# Side-chain changes in a nanobody against a bacterial Trm112 family protein

The target was a bacterial Trm112 family protein, or possibly one domain of it. Its site combined strands and loops with neighboring helices, and the binder was a 123-residue nanobody.

Target sequence: MISDQLLEILRCPQDRSALHHADADQIQRINERIKSQELTNVGGERVKKQLDGGLIRESGDLLYPVIEQIAVMLPDEAIDLTSTN

Starting nanobody: EVQLVESGGGLVQPGGSLTLSCAASGFTVSTSLMAWYRQAPGKKRELVAYILPGGRTGYMDSVKGRFTISRDNAKNSVYLQMNSLRAEDTAVYYCAKSDEGILLEDAEPIDYWGQGTLVTVSS

Folding the sequences together gives this model.
Amino acid sequence: MISDQLLEILRCPQDRSALHHADADQIQRINERIKSQELTNVGGERVKKQLDGGLIRESGDLLYPVIEQIAVMLPDEAIDLTSTN
Amino acid sequence: EVQLVESGGGLVQPGGSLTLSCAASGFTVSTSLMAWYRQAPGKKRELVAYILPGGRTGYMDSVKGRFTISRDNAKNSVYLQMNSLRAEDTAVYYCAKSDEGILLEDAEPIDYWGQGTLVTVSS
Repeated sequence: MISDQLLEILRCPQDRSALHHADADQIQRINERIKSQELTNVGGERVKKQLDGGLIRESGDLLYPVIEQIAVMLPDEAIDLTSTN
Repeated sequence: EVQLVESGGGLVQPGGSLTLSCAASGFTVSTSLMAWYRQAPGKKRELVAYILPGGRTGYMDSVKGRFTISRDNAKNSVYLQMNSLRAEDTAVYYCAKSDEGILLEDAEPIDYWGQGTLVTVSS
């Protein structure tokens, strides 16, 4: 689990903005798209693993997955939140 | 005490293969985020491959399809199978363990490192 102290210093690897936790409803909607095989990450790979959470950068457009309590802060594995579903 | 010992590096021709090993002690590999990083001359240490506690693996684009990370829980060890090696793969390869639960391309949040094993790809 990502501590509040660590979250305060953690920054988006692309634009270095602050991050905040995605809410549970948003993660649930993303996980439904993953289950339906309808979600592709920024790197162009289909997302296959259900998320335990996510960290959203300040502009609100990118989510970094939290899987098995690991924050996966890799630009290509991010999820674009501005995509039309 | 946490210790990581890499081995298996050496000189190999382009197109060749090597298997790197990382023997771990002082902790259990299967419940940890484990990764391989590499540092080429004059460059920053960069992520190569990772394996999560649940067994999910991932690879950076530069090695995808050529490298395979694996672990042997009985031997408490992590491996990197490197195939189709290229000159740009020349680097010191480091086994790494993270306690913070953060996976970054840059190496700064990694808590524990081995001493590294040199891989040289040259004709």

Residues are numbered sequentially along each chain, without an antibody scheme. The site centered on target residues Ile67 to Glu77, a largely hydrophobic and acidic stretch, with Leu6, Leu10 and Lys49 nearby. All structures and outcomes here came from computation, and none was measured. Each round altered the best design so far, called the baseline, and only improvements were carried forward.

1. G54K was predicted to strengthen binding and was kept. In the binder's CDR2 loop, Gly54 had made a backbone hydrogen bond to target Glu68. Lysine preserved it and also rested against that glutamate, where a positive charge may have been welcome.

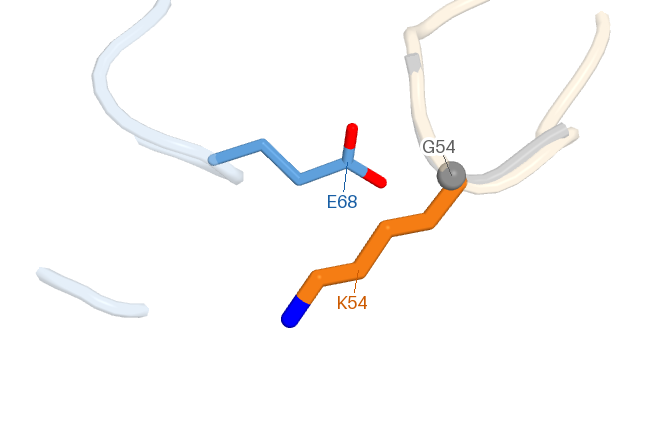
G54K beside target Glu68, with the old residue gray, the new one orange and the target blue. In every panel, a dashed line is a polar contact in that particular model; the text counts only contacts that most of the models share.

2. Following R56K, the target was expected to be bound better, and the change was retained. Like arginine, Lys56 lay against target Lys49 and formed a salt bridge with target Glu77, but it also reached target Ile67. Binder Tyr50 gained packing on Glu77, suggesting that the slimmer cation let its neighbors settle closer.

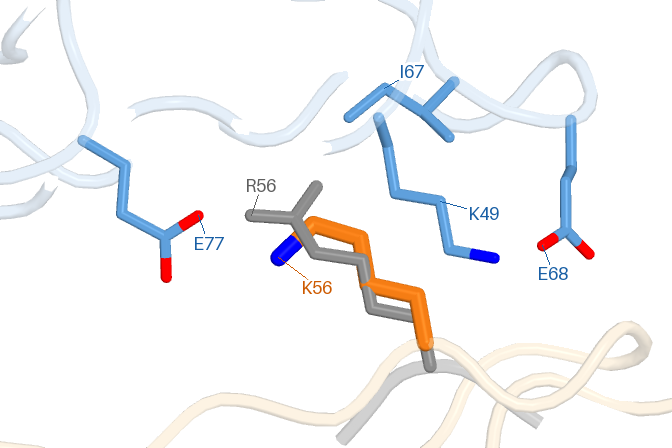
R56K with target Lys49, Ile67, Glu68 and Glu77.

3. The E100K variant was modelled as an improved binder and became the baseline. Either side chain at this CDR3 position only grazed target Leu6, so contacts did not explain the gain. Reversing the charge may have suited the acidic target at longer range.

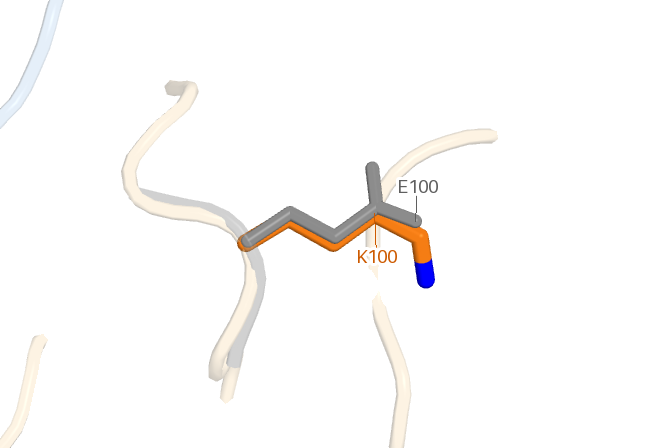
E100K, with no target residue close enough to draw.

4. For L103F, predicted binding worsened greatly. Binder Leu103 had paired its backbone with target Ala71 and Met73 while packing against Val72 and Leu74. Phenylalanine instead lay against target Leu10 and Met73. Despite new packing elsewhere, the backbone bonds from binder positions 101 and 103 and the Lys56 salt bridge disappeared, as though the ring had displaced the loop.

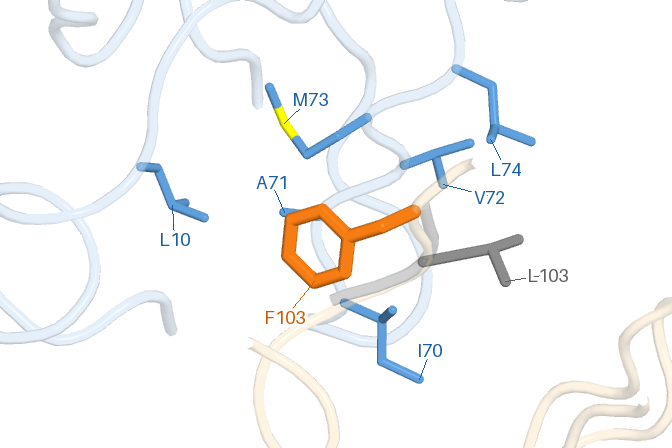
L103F with target Leu10 and Ile70 through Leu74.

5. Following Y50N, the modelled complex showed severely impaired binding. Binder Tyr50 had packed against target Leu74 and Glu77 and hydrogen-bonded to the latter. Asparagine was probably too short to do the same, although the variant could not be placed reliably on the target.

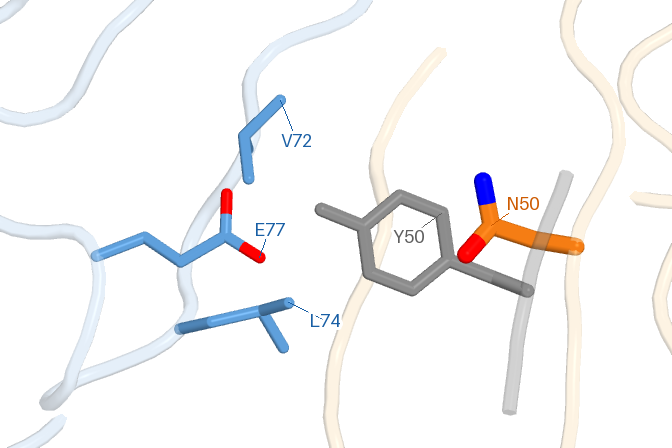
Y50N with target Val72, Leu74 and Glu77.

6. With K100W, the complex was expected to form far less readily. Tryptophan, like lysine, scarcely reached target Leu6, and binder Pro53 gained contact with target Ile70. Neither observation accounted for the loss, which was at least consistent with a preference for positive charge here.

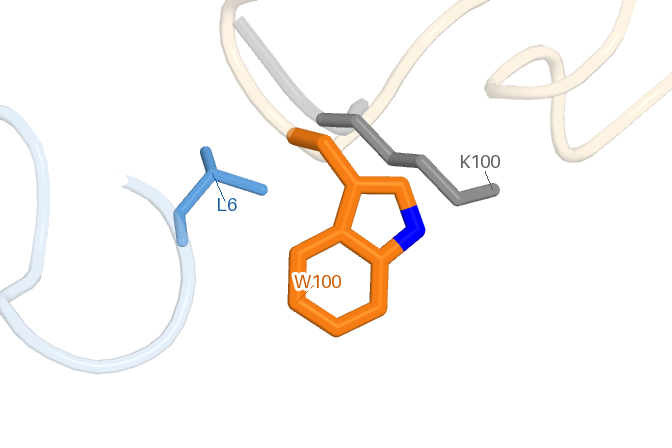
K100W with target Leu6.

7. Y50H was predicted to weaken binding sharply. Histidine only brushed target Leu74 and Glu77, giving up tyrosine's packing and hydrogen bond. Added contacts from binder Pro53 and Glu105 did not compensate. A smaller aromatic ring apparently lacked the necessary reach.

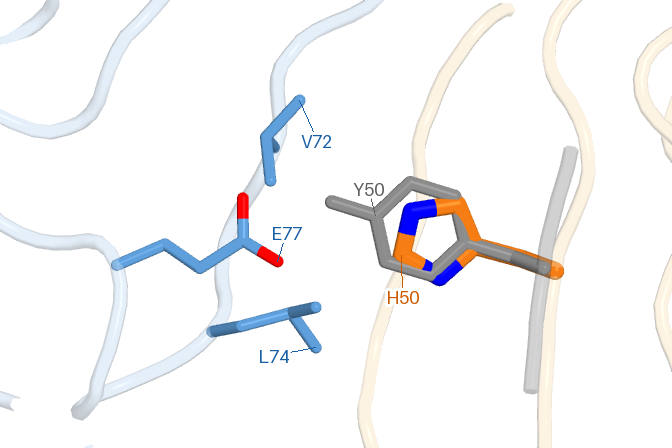
Y50H with target Val72, Leu74 and Glu77.

8. Following L33V, the target was expected to be bound far worse than by the baseline. This CDR1 residue still touched target Ile70, but binder Leu103 left target Val72 and Leu74 for Ile70. The shorter, beta-branched valine may have rearranged the hydrophobic cluster around it.

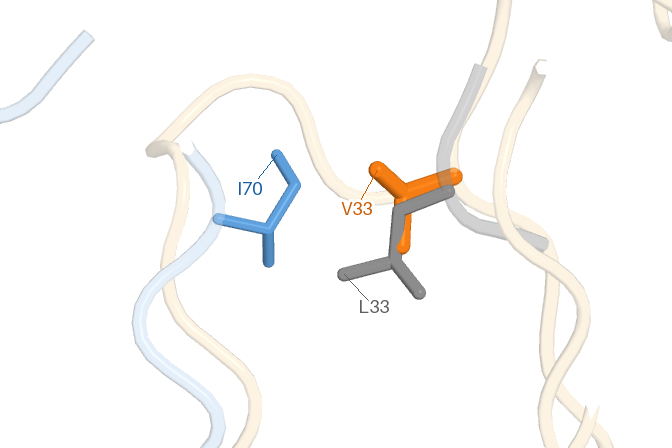
L33V with target Ile70.

9. The Y50M variant was computed to be a much poorer binder. No dependable bound structure emerged. Methionine offered hydrophobic bulk, but lacked the ring and hydroxyl that presumably suited tyrosine to target Leu74 and Glu77.

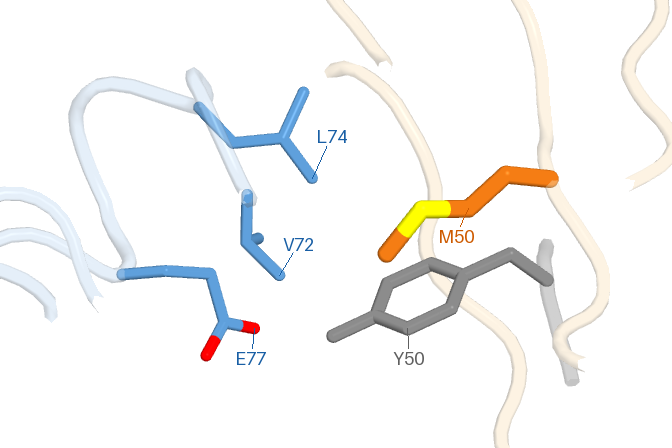
Y50M with target Val72, Leu74 and Glu77.

10. For K54G, predicted binding held about steady, and the baseline kept lysine. Glycine retained the backbone hydrogen bond to target Glu68 and lost only the packing. The advantage seen in round 1 thus seemed to depend on context, perhaps fading once binder Lys100 supplied another positive charge.

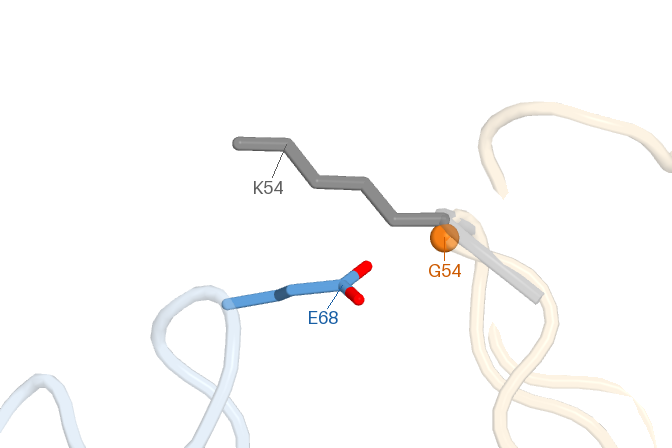
K54G with target Glu68.

11. Following P109G, the modelled complex showed improved binding, and the change joined the baseline. Neither residue at this CDR3 position made lasting contact with the target, although binder Pro53 now packed against target Ile70. Removing proline's backbone constraint may have helped indirectly.

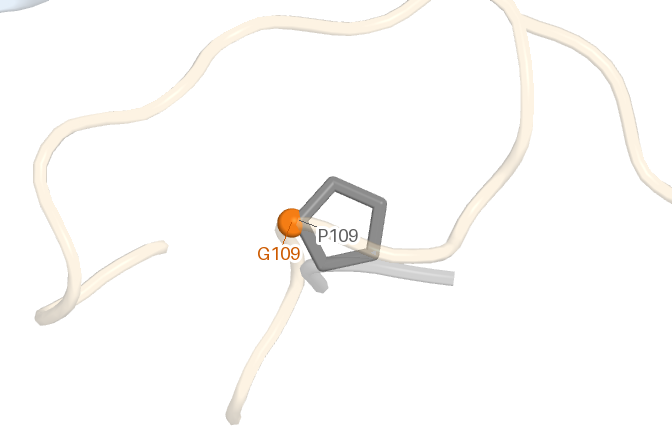
P109G, with no target residue near enough to show.

12. With E105L, the complex was predicted to form much less readily. In the baseline, binder Glu105 only skimmed target Leu74 and Pro75, whereas leucine packed against them. The added contact left the loss unexplained. Glutamate may have served the loop's shape or its exposure to water.

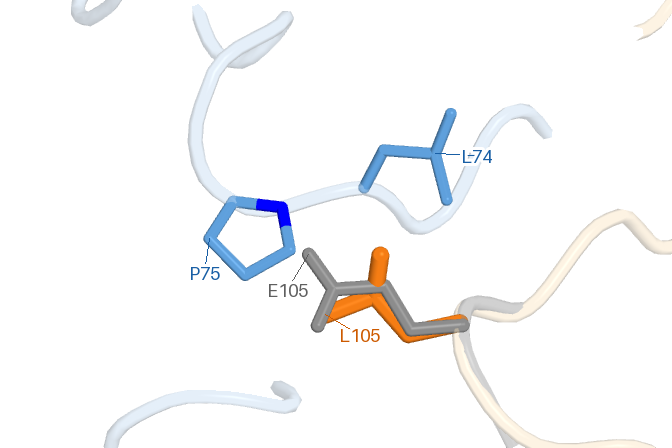
E105L with target Leu74 and Pro75.

13. E105G was expected to weaken binding greatly. Glycine kept only a faint contact with target Leu74, and binder Pro53 lost its packing on target Ile70. Since both a hydrophobic side chain and none at all fared poorly, glutamate's charge or polarity probably mattered.

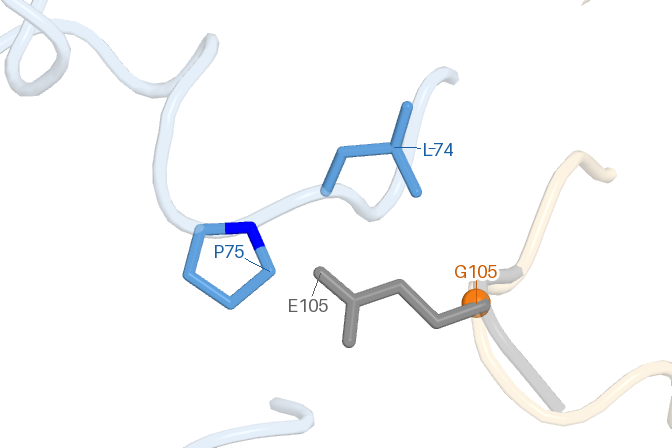
E105G with target Leu74 and Pro75.

14. Following G101D, the target was predicted to be bound less well. The backbone hydrogen bond to target Ala71 survived, so the contacts offered no clear cause. Aspartate may have strained a conformation suited to glycine, or brought unwelcome charge toward an acidic target.

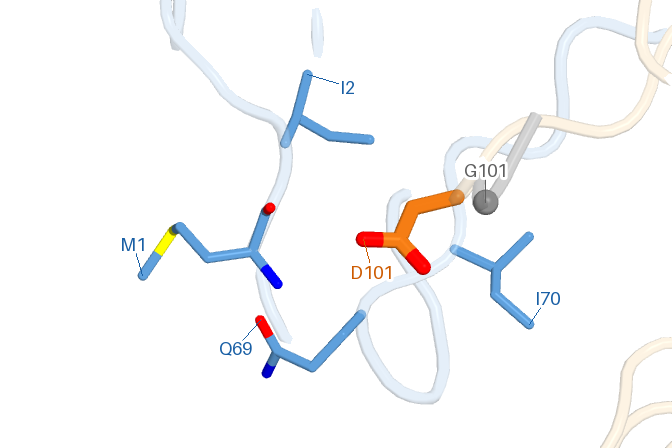
G101D with target Met1, Ile2, Gln69 and Ile70.

15. The P53T variant was modelled as an impaired binder. Threonine exchanged proline's packing on target Ile70 for backbone and side-chain hydrogen bonds to target Glu68. Such bonds compete with water, and here they may not have repaid the loss of nonpolar contact and loop rigidity.

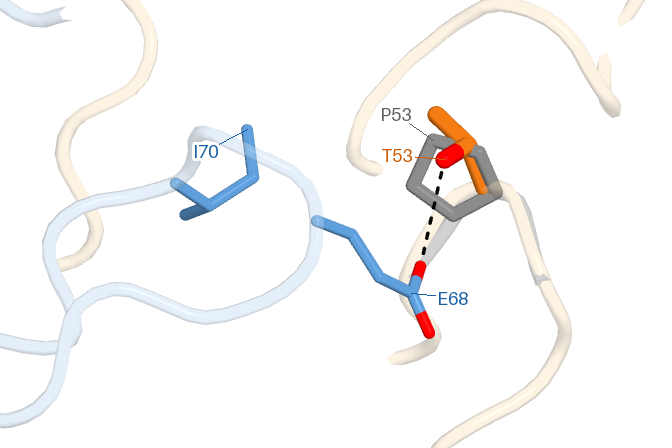
P53T with target Glu68 and Ile70.

16. For L52Y, computed binding worsened markedly. Tyrosine kept leucine's contacts with target Ile67, Glu68 and Ile70. However, binder Tyr50, Pro53 and Lys56 lost their packing on target Glu77, Ile70 and Ile67, respectively. The larger ring probably crowded its neighbors out of position.

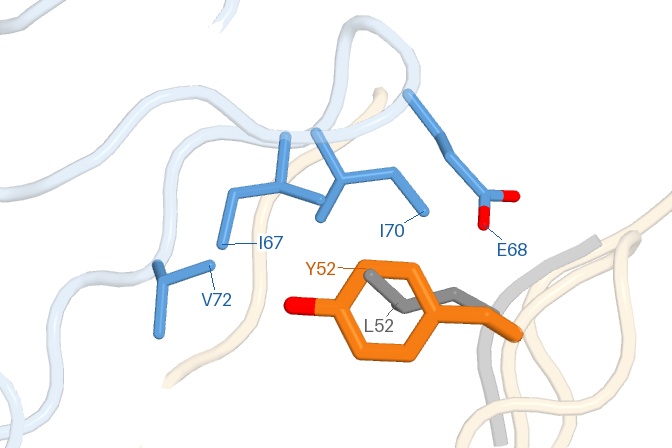
L52Y with target Ile67, Glu68, Ile70 and Val72.

17. Following L33I, the predicted complex showed greatly impaired binding. Isoleucine still met target Ile70, but binder Leu52, Pro53 and Leu103 lost their packing on target Glu68, Ile70 and Val72, respectively. Because isoleucine matches leucine in size, this round and round 8 together implicated branching near the backbone.

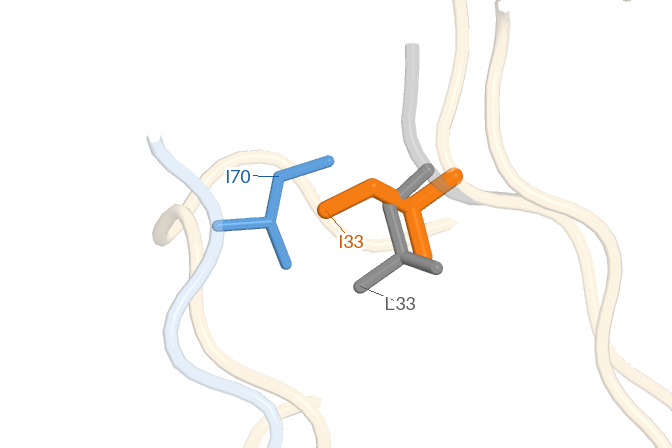
L33I with target Ile70.

18. With G58L, the complex was expected to form far less readily. Binder Gly58 had hardly touched target Glu77. Leucine pressed against it, while binder Tyr50 lost its hydrogen bond and packing there and Lys56 lost its salt bridge. Glycine seemed to leave the room these interactions needed.

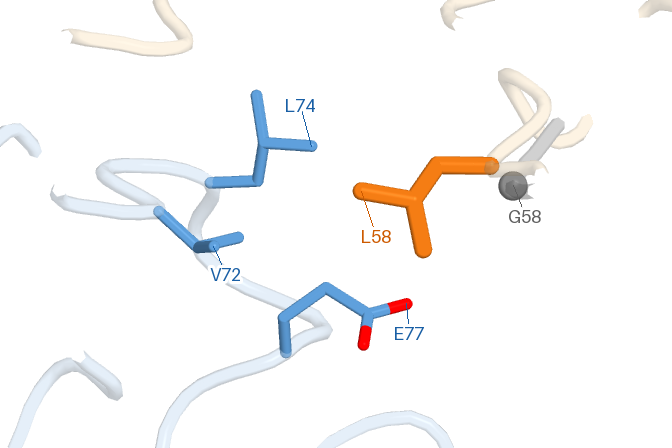
G58L with target Val72, Leu74 and Glu77.

The best design was the baseline set in round 11, G54K/R56K/E100K/P109G, which was predicted to bind far better than the start. Its confidently modelled interface also included framework residues: binder Leu47 lay against target Leu74, binder Lys64 formed a salt bridge with target Glu45, and binder Asp61 remained near the like charge of target Asp76.

Final nanobody: EVQLVESGGGLVQPGGSLTLSCAASGFTVSTSLMAWYRQAPGKKRELVAYILPKGKTGYMDSVKGRFTISRDNAKNSVYLQMNSLRAEDTAVYYCAKSDKGILLEDAEGIDYWGQGTLVTVSS

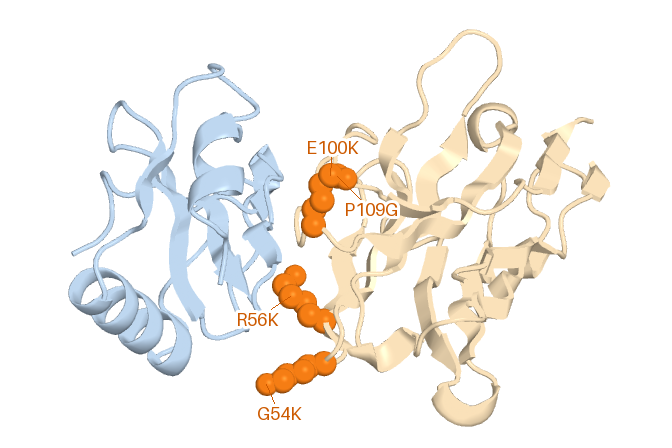
The final complex, with the target pale blue, the binder pale orange and side chains differing from the start as orange spheres.

The predictions favored a binder that fitted the target's hydrophobic stretch closely, with leucine at binder positions 33, 52 and 103 and proline at 53. Binder Gly101 and Leu103 supplied backbone pairing with target Ala71 and Met73, flanked by packing from binder Ile102 and Leu104, which were never varied. Around target Glu77, the preferred binder residues were Tyr50 for its reach and hydrogen bond, Lys56 for the salt bridge and Gly58 for space. At the periphery, the models favored binder Lys100, Glu105 and Gly109 for less certain reasons, while position 54 ultimately accepted lysine or glycine.

The changes to avoid in the binder, on these predictions, were aromatic bulk at 52, 100 or 103, beta-branching at 33, aspartate at 101, a large side chain at 58, and replacement of Tyr50, Pro53 or Glu105. New contacts generally did not repay a disturbance to the backbone pairing or to the network around target Glu77.